# Designing a nanobody against CheW

The target was CheW from Bacillales, an adaptor protein that couples chemoreceptors to the kinase CheA.

Target sequence: MGSKDEQYVVFAINQNLYAISIHDVSEIIRMQTVKWVPNSREEFLGVIHLREHIIPIISLHRIFSEDEKTIDSKTRMIVLQTNGQEFGFVVDEVDHVMFLSEKHISPAPHLSQSEWITGVYHHNEKTIALLNLQTLLQQVDVQKALA

Starting nanobody: QVQLVESGGGLVQPGGSLRLSCAASGFEFILTAMNWVRQPPGKGLEWVSGISGIRGFTTYADSVEGRFTIIRDNDKKMVYLQMTSLKTEDTAVYYCAKDKPYSSSPRYSLEDLESEGQGTQVTVSS

In silico complex, binder last:
């Protein structure tokens, strides 16, 4: 970990702020109709069709065991592409883009015991949790998509 | 404060080329889909082309596909429209437009566009 800053997309789930590296983001879109898939995990909302691709969509509310908000004009889908795999999730709002200095990022608190968080950014009274995309990829069962 | 400033229009002959420019400021440019729309004489606005934020996926109206190229430069906060093989029906005032905040996919619906510039005139005639 150097002193190099990286640009992150900051978004909200209820009252909490989360961030992902912009290099992992393909697109941020308005809500589209999600095609439900029977007998899938609860956190898997279904799929969307975007640019000739079928993209699995998961609910961060369900993964975080948080109350779901009614979809409104601020609701967005964030489409990610990492390690050659695409998936997306629904967020309540995209807050902003910012550079996060590594010097203000600490490891996820042991007391939280959350596997979804790789670190916590704290600066200027803002607390932003950095998402663990590897863990989220396992939730959409992408490794078993060949079955 | 959102500002969109178009330039590069002019008078050209059919078959000619022009490159329009749009300078943008006052919003999260990299997260915002950008569009070109045009208003032909005596007609309403019509969507021409869009380019997504972040990865820059492009879309085109059928009437311009293969002739026009939309390009963005996130570092300079610029959008361009490279027009070739121009036709008299391309005569219009061209506007640069941004999508709603934090929407990086362009939309065909004009009601989803939040802001437009003052426009630049393109005239294609013999």
């Amino acid at each position: 970990m150097g002193s190099k800053d990286e640009q992150y997309v900051v978004f909200a789930i209820n009252q909490n702020l989360y961030a992902i590296s912009i290099h992992d983001v393909s697109e941020i879109i308005r809500m589209q109709t999600v095609k439900w898939v029977p007998n899938s995990r609860e956190e898997f909302l279904g799929v969307i069709h975007l640019r000739e691709h079928i993209i699995p969509i998961i609910s961060l509310h369900r993964i975080f065991s948080e109350d779901e908000k009614t979809i409104d004009s601020k609701t967005r889908m964030i489409v990610l592409q990492t390690n050659g795999q695409e998936f997306g999730f629904v967020v309540d709002e995209v807050d902003h883009v910012m550079f996060l200095s590594e010097k203000h990022i600490s490891p996820a608190p042991h007391l939280s015991q959350s596997e979804w968080i790789t670190g916590v950014y704290h600066h200027n009274e803002k607390t932003i949790a950095l998402l663990n995309l590897q863990t989220l990829l396992q939730q959409v069962d992408v490794q078993k998509a060949l079955a | 404060q959102v500002q969109l400033v178009e330039s590069g229009g002019g008078l050209v002959q059919p078959g000619g080329s022009l490159r329009l420019s749009c300078a943008a400021s006052g919003f999260e440019f990299i997260l915002t889909a950008m569009n070109w729309v045009r208003q032909p004489p005596g007609k309403g606005l019509e969507w021409v082309s869009g380019i997504s934020g972040i990865r820059g996926f492009t879309t085109y109206a059928d009437s311009v596909e293969g002739r026009f190229t939309i390009i963005r430069d996130n570092d300079k906060k610029m959008v361009y429209l490279q027009m070739t093989s121009l036709k008299t029906e391309d005569t219009a005032v061209y506007y640069c437009a941004k999508d709603k905040p934090y929407s990086s996919s362009p939309r065909y619906s004009l009601e989803d566009l939040e802001s437009e510039g003052q426009g630049t005139q393109v005239t294609v005639s013999s």

The site centred on CheW's S26 to I29 strand and neighbouring R30, with hydrophobic I22, V94 and V97 nearby. Numbering is sequential along each chain and follows no antibody scheme. All structures and binding changes here came from a model's predictions, not from measurements. Each variant made swaps in the incumbent, meaning the best nanobody so far.

## The central strand and its flanks

The first swap, I54->Y, replaced an isoleucine resting against target V25 and I28. Predicted binding worsened. The tyrosine lay against target I22 and H23 instead, hydrogen bonding to the latter, and binder R55 lost its bond to target Q81. The ring was probably too bulky for the isoleucine's spot.

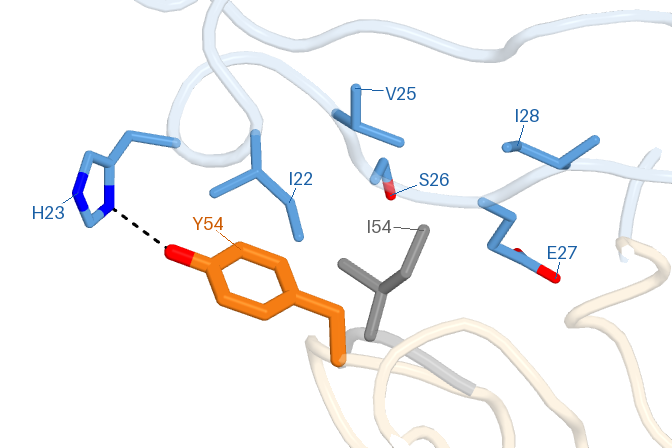
I54->Y, with the old side chain gray, the new one orange, and target I22, H23 and V25 to I28 blue. Dashes in these pictures mark polar contacts in a single prediction; the text counts only contacts that most of the models share.

E28->Y/I30->Q/S104->L changed a glutamate grazing target H96 and V97, an isoleucine against target I22, and a serine bonded to the backbone of target I28. The short version: likely far worse binding. No reliable pose emerged, leaving the damage unassigned.

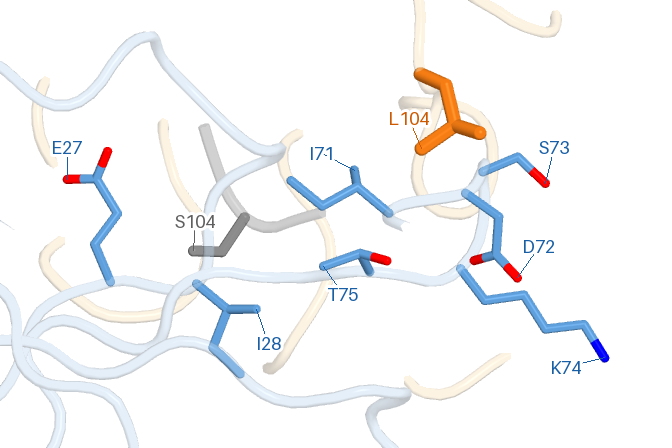
S104->L overlaid on the earlier pose, near target E27, I28 and I71 to T75.

In F57->D/Y102->R/S105->R, the phenylalanine had touched target E27 and R51, the tyrosine target R76 and V94 to H96, and the serine target E27. This variant was predicted to bind far less tightly than the incumbent. It could not be placed with confidence; trading two interface rings for charges may have been too costly.

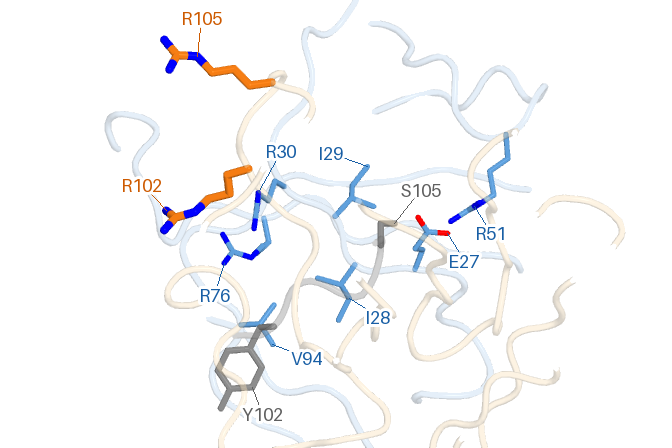
Y102->R and S105->R overlaid on the earlier pose, near target E27 to R30, R51, R76 and V94.

E28->L changed only the glutamate skimming target H96 and V97. Modelled binding worsened sharply. There was no dependable pose, and such faint original contacts did not explain so large a loss.

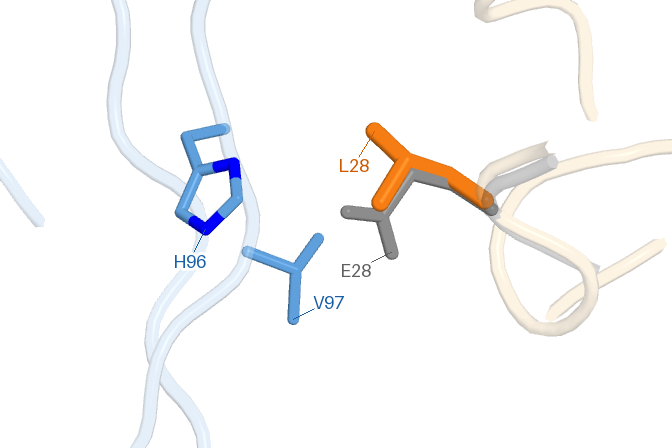
E28->L beside target H96 and V97.

## The long CDR3 loop and its neighbours

S105->G replaced the serine that hydrogen bonded to target E27. In short, binding was likely worse. Glycine kept no stable contact, the pose shifted, and binder Y102 let go of target R76, V94 and D95. A side chain here may have helped steady the loop.

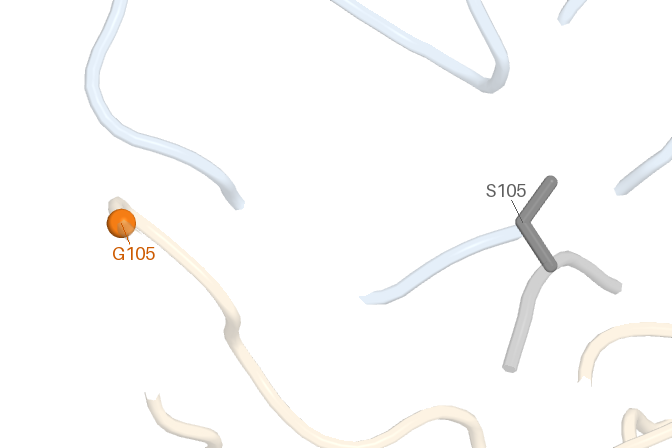
S105->G, with the old binder overlaid on the new pose.

G53->H/Y102->R/S103->Y altered a glycine brushing target S26, the tyrosine against target V94 and H96, and a serine lightly touching target I28, R30 and R76. The variant was expected to bind much more weakly than the incumbent. Its placement was uncertain. Crowding at the two small positions was plausible, as was the loss of the Y102 ring.

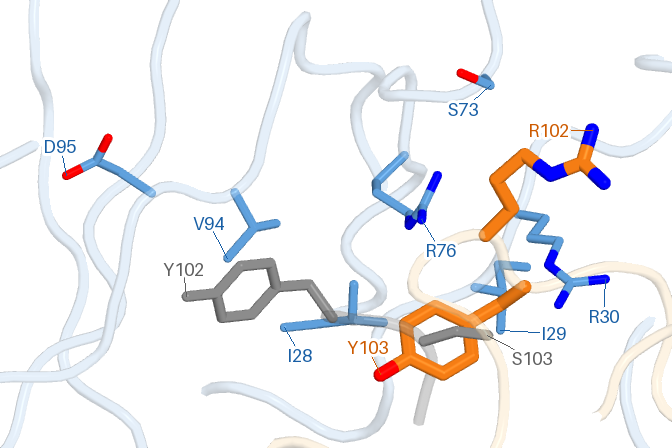
Y102->R and S103->Y overlaid on the earlier pose, near target I28, R30, R76 and V94.

F57->I/D99->L replaced the ring against target E27 and R51 and an aspartate salt-bridged to target R30. Computed binding fell steeply. No trustworthy pose resulted, and either swap could have been responsible.

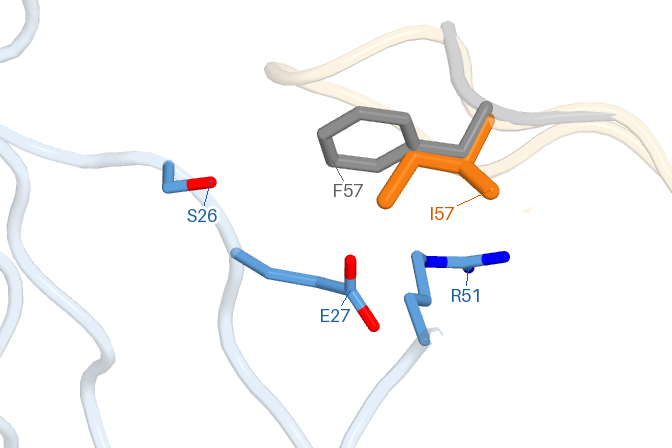
F57->I overlaid on the earlier pose, near target S26, E27 and R51.

D99->M changed that same partner of target R30 on its own. The short version: likely worse binding. Methionine found no lasting contact, and binder S105 lost its bond to target E27. Both swaps at 99 fitted the idea that the target's arginine favored a negative charge there.

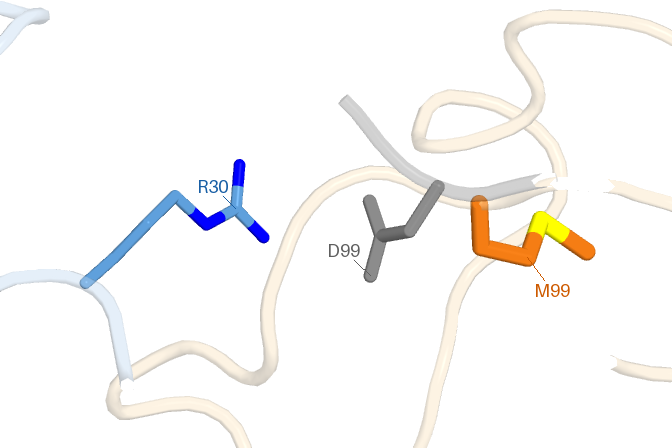
D99->M beside target R30.

## The strand edge and the hydrophobic patch

F57->Y/P101->F/S104->T changed the ring on target E27 and R51, a proline whose backbone bonded to target R76, and the serine paired with target I28. This variant was predicted to bind more tightly than the starting design, and became the incumbent. Y57 kept the ring's contacts, F101 reached target S73 and K74, and T104 retained its hydrogen bonds while also nestling against target I28. Threonine suits strand geometry and adds a methyl group, which may have helped, though no swap was isolated.

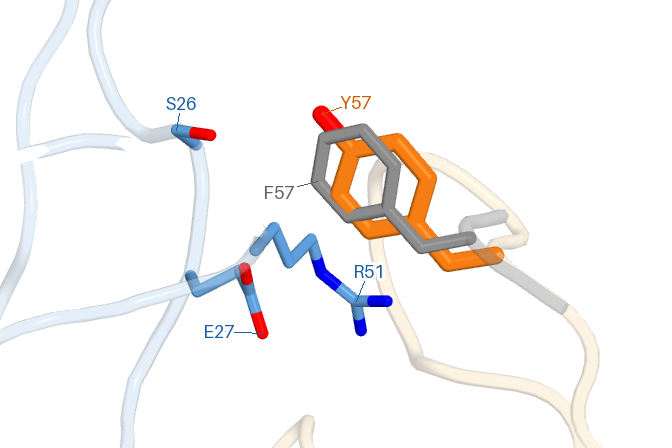
F57->Y beside target S26, E27 and R51.

L31->W replaced a leucine now seated among target V9, H96 and V97. Predicted binding worsened greatly. Tryptophan touched target Q7, I22 and V97, while binder I30 lost target I22 and V97, and binder E28 lost target H96. The large indole apparently displaced its own neighbours.

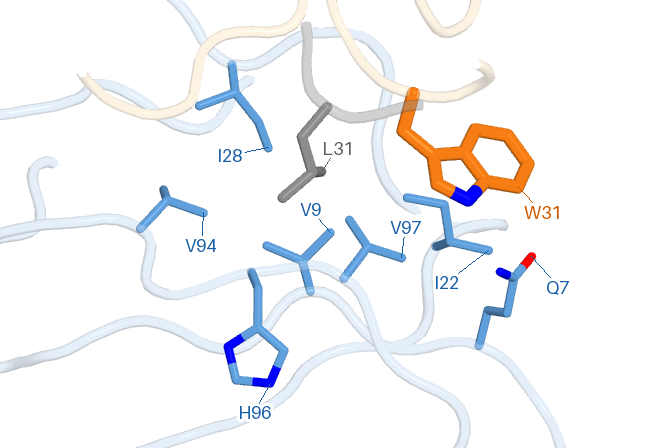
L31->W among target Q7, V9, I22, H96 and V97.

## Around the CDR3 tip

S105->Y/R107->Y replaced the serine bonded to target E27 and an arginine pressed against the like-charged target R30. In brief, binding was likely better, and both swaps were carried forward. Y105 lay across target I29, L50 and R51 with a backbone hydrogen bond to target E27, while Y107 had no consistent contact. The gain could have come from added packing, relieved repulsion, or both.

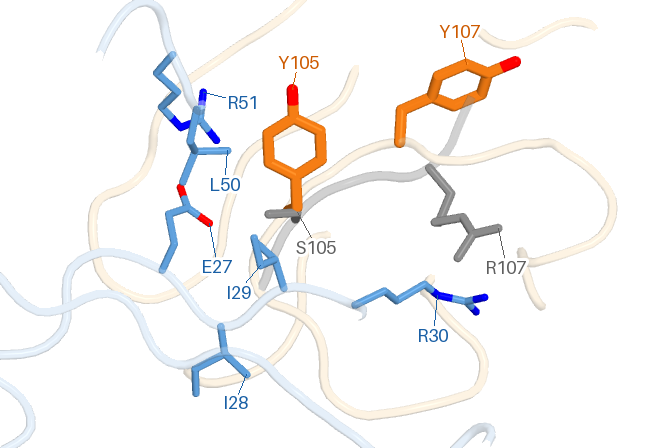
S105->Y and R107->Y near target E27 to R30, L50 and R51.

F101->E/Y105->I exchanged the ring touching target S73 and the one covering target I29, L50 and R51. The variant was expected to bind less tightly than the incumbent. E101 only grazed target R30, S73 and R76, forming no salt bridge. I105 touched target E27 and I29 but fell short of L50 and R51, so lost coverage at either position may have mattered.

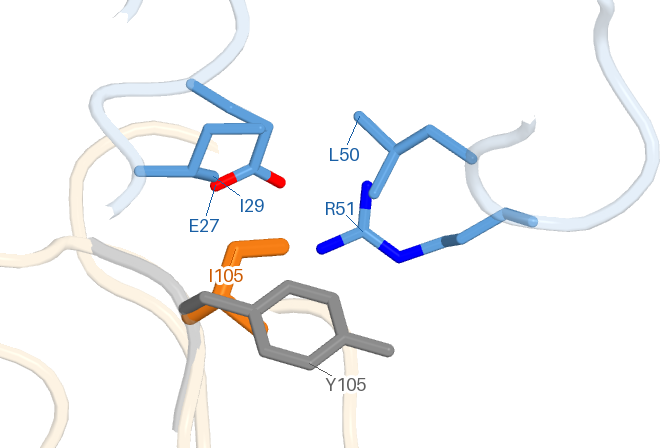
Y105->I beside target E27, I29, L50 and R51.

Y102->L replaced a tyrosine whose only steady contact by then was a backbone hydrogen bond to target R76. Modelled binding improved, making this the incumbent. Leucine kept that bond and leaned on target V94, suggesting that a compact aliphatic group fitted better. Elsewhere, binder F101 moved from target S73 to R30, and binder R55 bonded to target Q81.

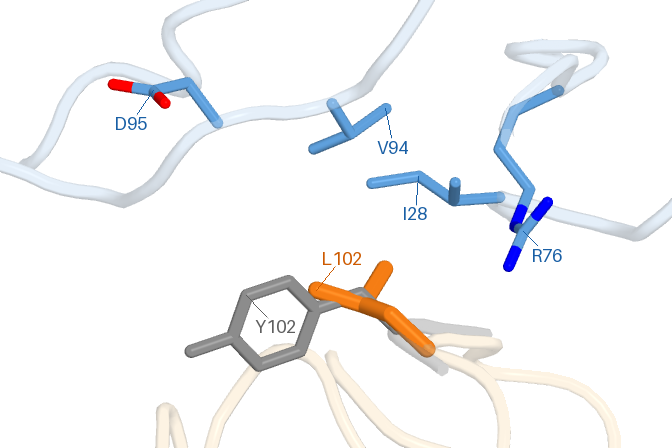
Y102->L among target I28, R76, V94 and D95.

## The rim of the interface

E28->D/I30->R/Y57->S changed the residues resting on target H96, on I22 and V97, and on R51, respectively. The short version: likely much worse binding. The aspartate and serine hardly reached their partners, while the arginine kept target I22 and bonded to Q7 but lost V97. One new hydrogen bond apparently could not offset thinner packing at three positions.

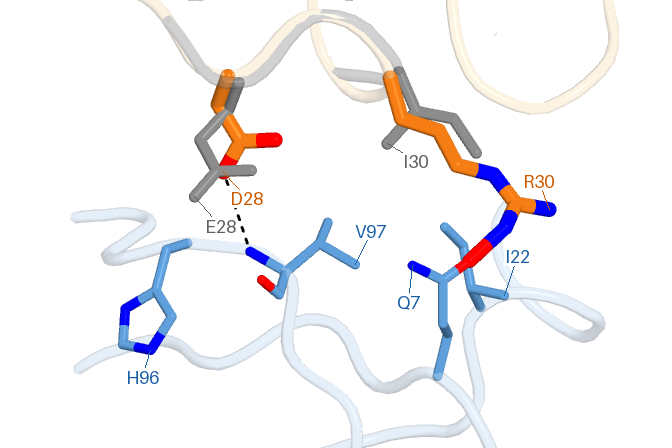
I30->R and E28->D near target Q7, I22, H96 and V97.

L31->I/Y57->S/Y105->G replaced the leucine on target H96 and V97 and both tyrosines on target R51, of which Y105 also covered target I29 and L50. This variant was predicted to bind far more weakly than the incumbent. I31 touched target I28 and V97, but S57 and G105 made little or no contact, and binder S103 and T104 each lost a hydrogen bond to the strand. Removing two rings was a plausible cause, although the leucine swap could have contributed.

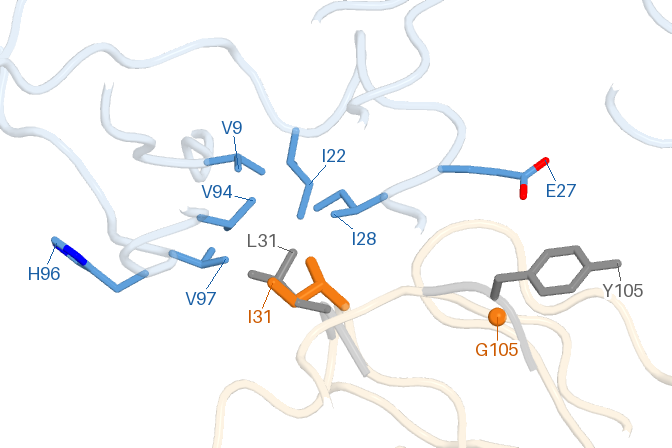
L31->I and Y105->G near target V9, E27, I28, H96 and V97.

Y108->E replaced a tyrosine that lay against target R30 and bonded to its backbone. Computed binding roughly held, and the incumbent stayed. Glutamate made no stable contact, but binder Y107 took over both interactions, probably masking the loss.

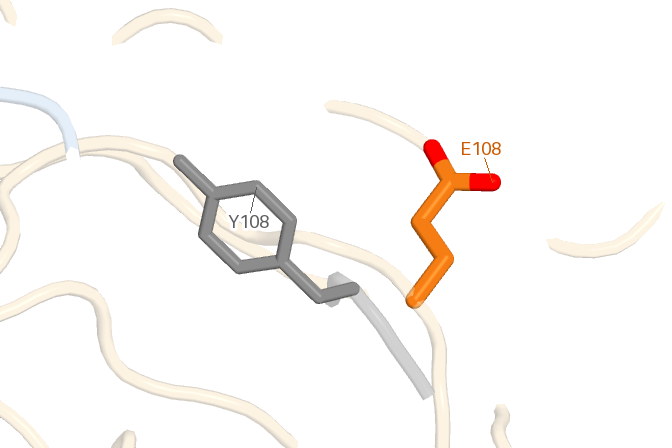
Y108->E, with the old binder overlaid on the new pose.

## The whole interface

The best design carried F57->Y/P101->F/Y102->L/S104->T/S105->Y/R107->Y. It was predicted to bind far better than the start, with a confidently modelled interface.

Final sequence: QVQLVESGGGLVQPGGSLRLSCAASGFEFILTAMNWVRQPPGKGLEWVSGISGIRGYTTYADSVEGRFTIIRDNDKKMVYLQMTSLKTEDTAVYYCAKDKFLSTYPYYSLEDLESEGQGTQVTVSS

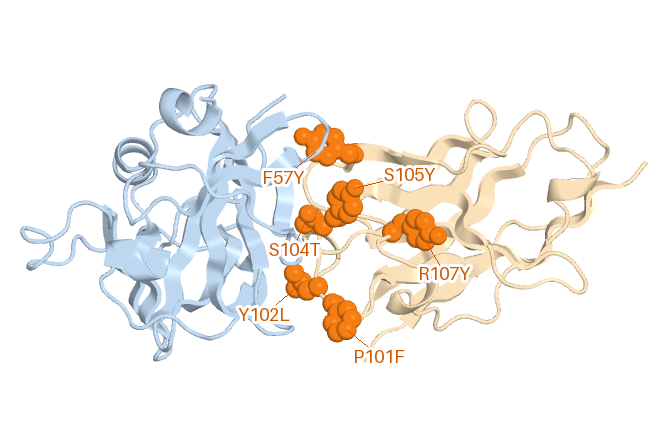
The final complex, with CheW pale blue, the nanobody pale orange, and side chains differing from the start as orange spheres.

The predictions favored a CDR3 hydrogen bonded to the backbone of target I28 through small polar residues, S103 and T104. Around that core they favored leucine at 102 against target V94, aspartate at 99 facing target R30 and, on evidence from combined swaps, aromatic rings at 57, 101 and 105. Binder R55 and D112 supplied further polar contacts but were never varied.

On the hydrophobic patch, the predictions favored keeping binder I30, L31 and I54 medium-sized and aliphatic, with E28 beside them. They argued against large rings at 31 and 54, glycine at 105, losing the charge at 99 and, more tentatively, arginine at 107 next to target R30.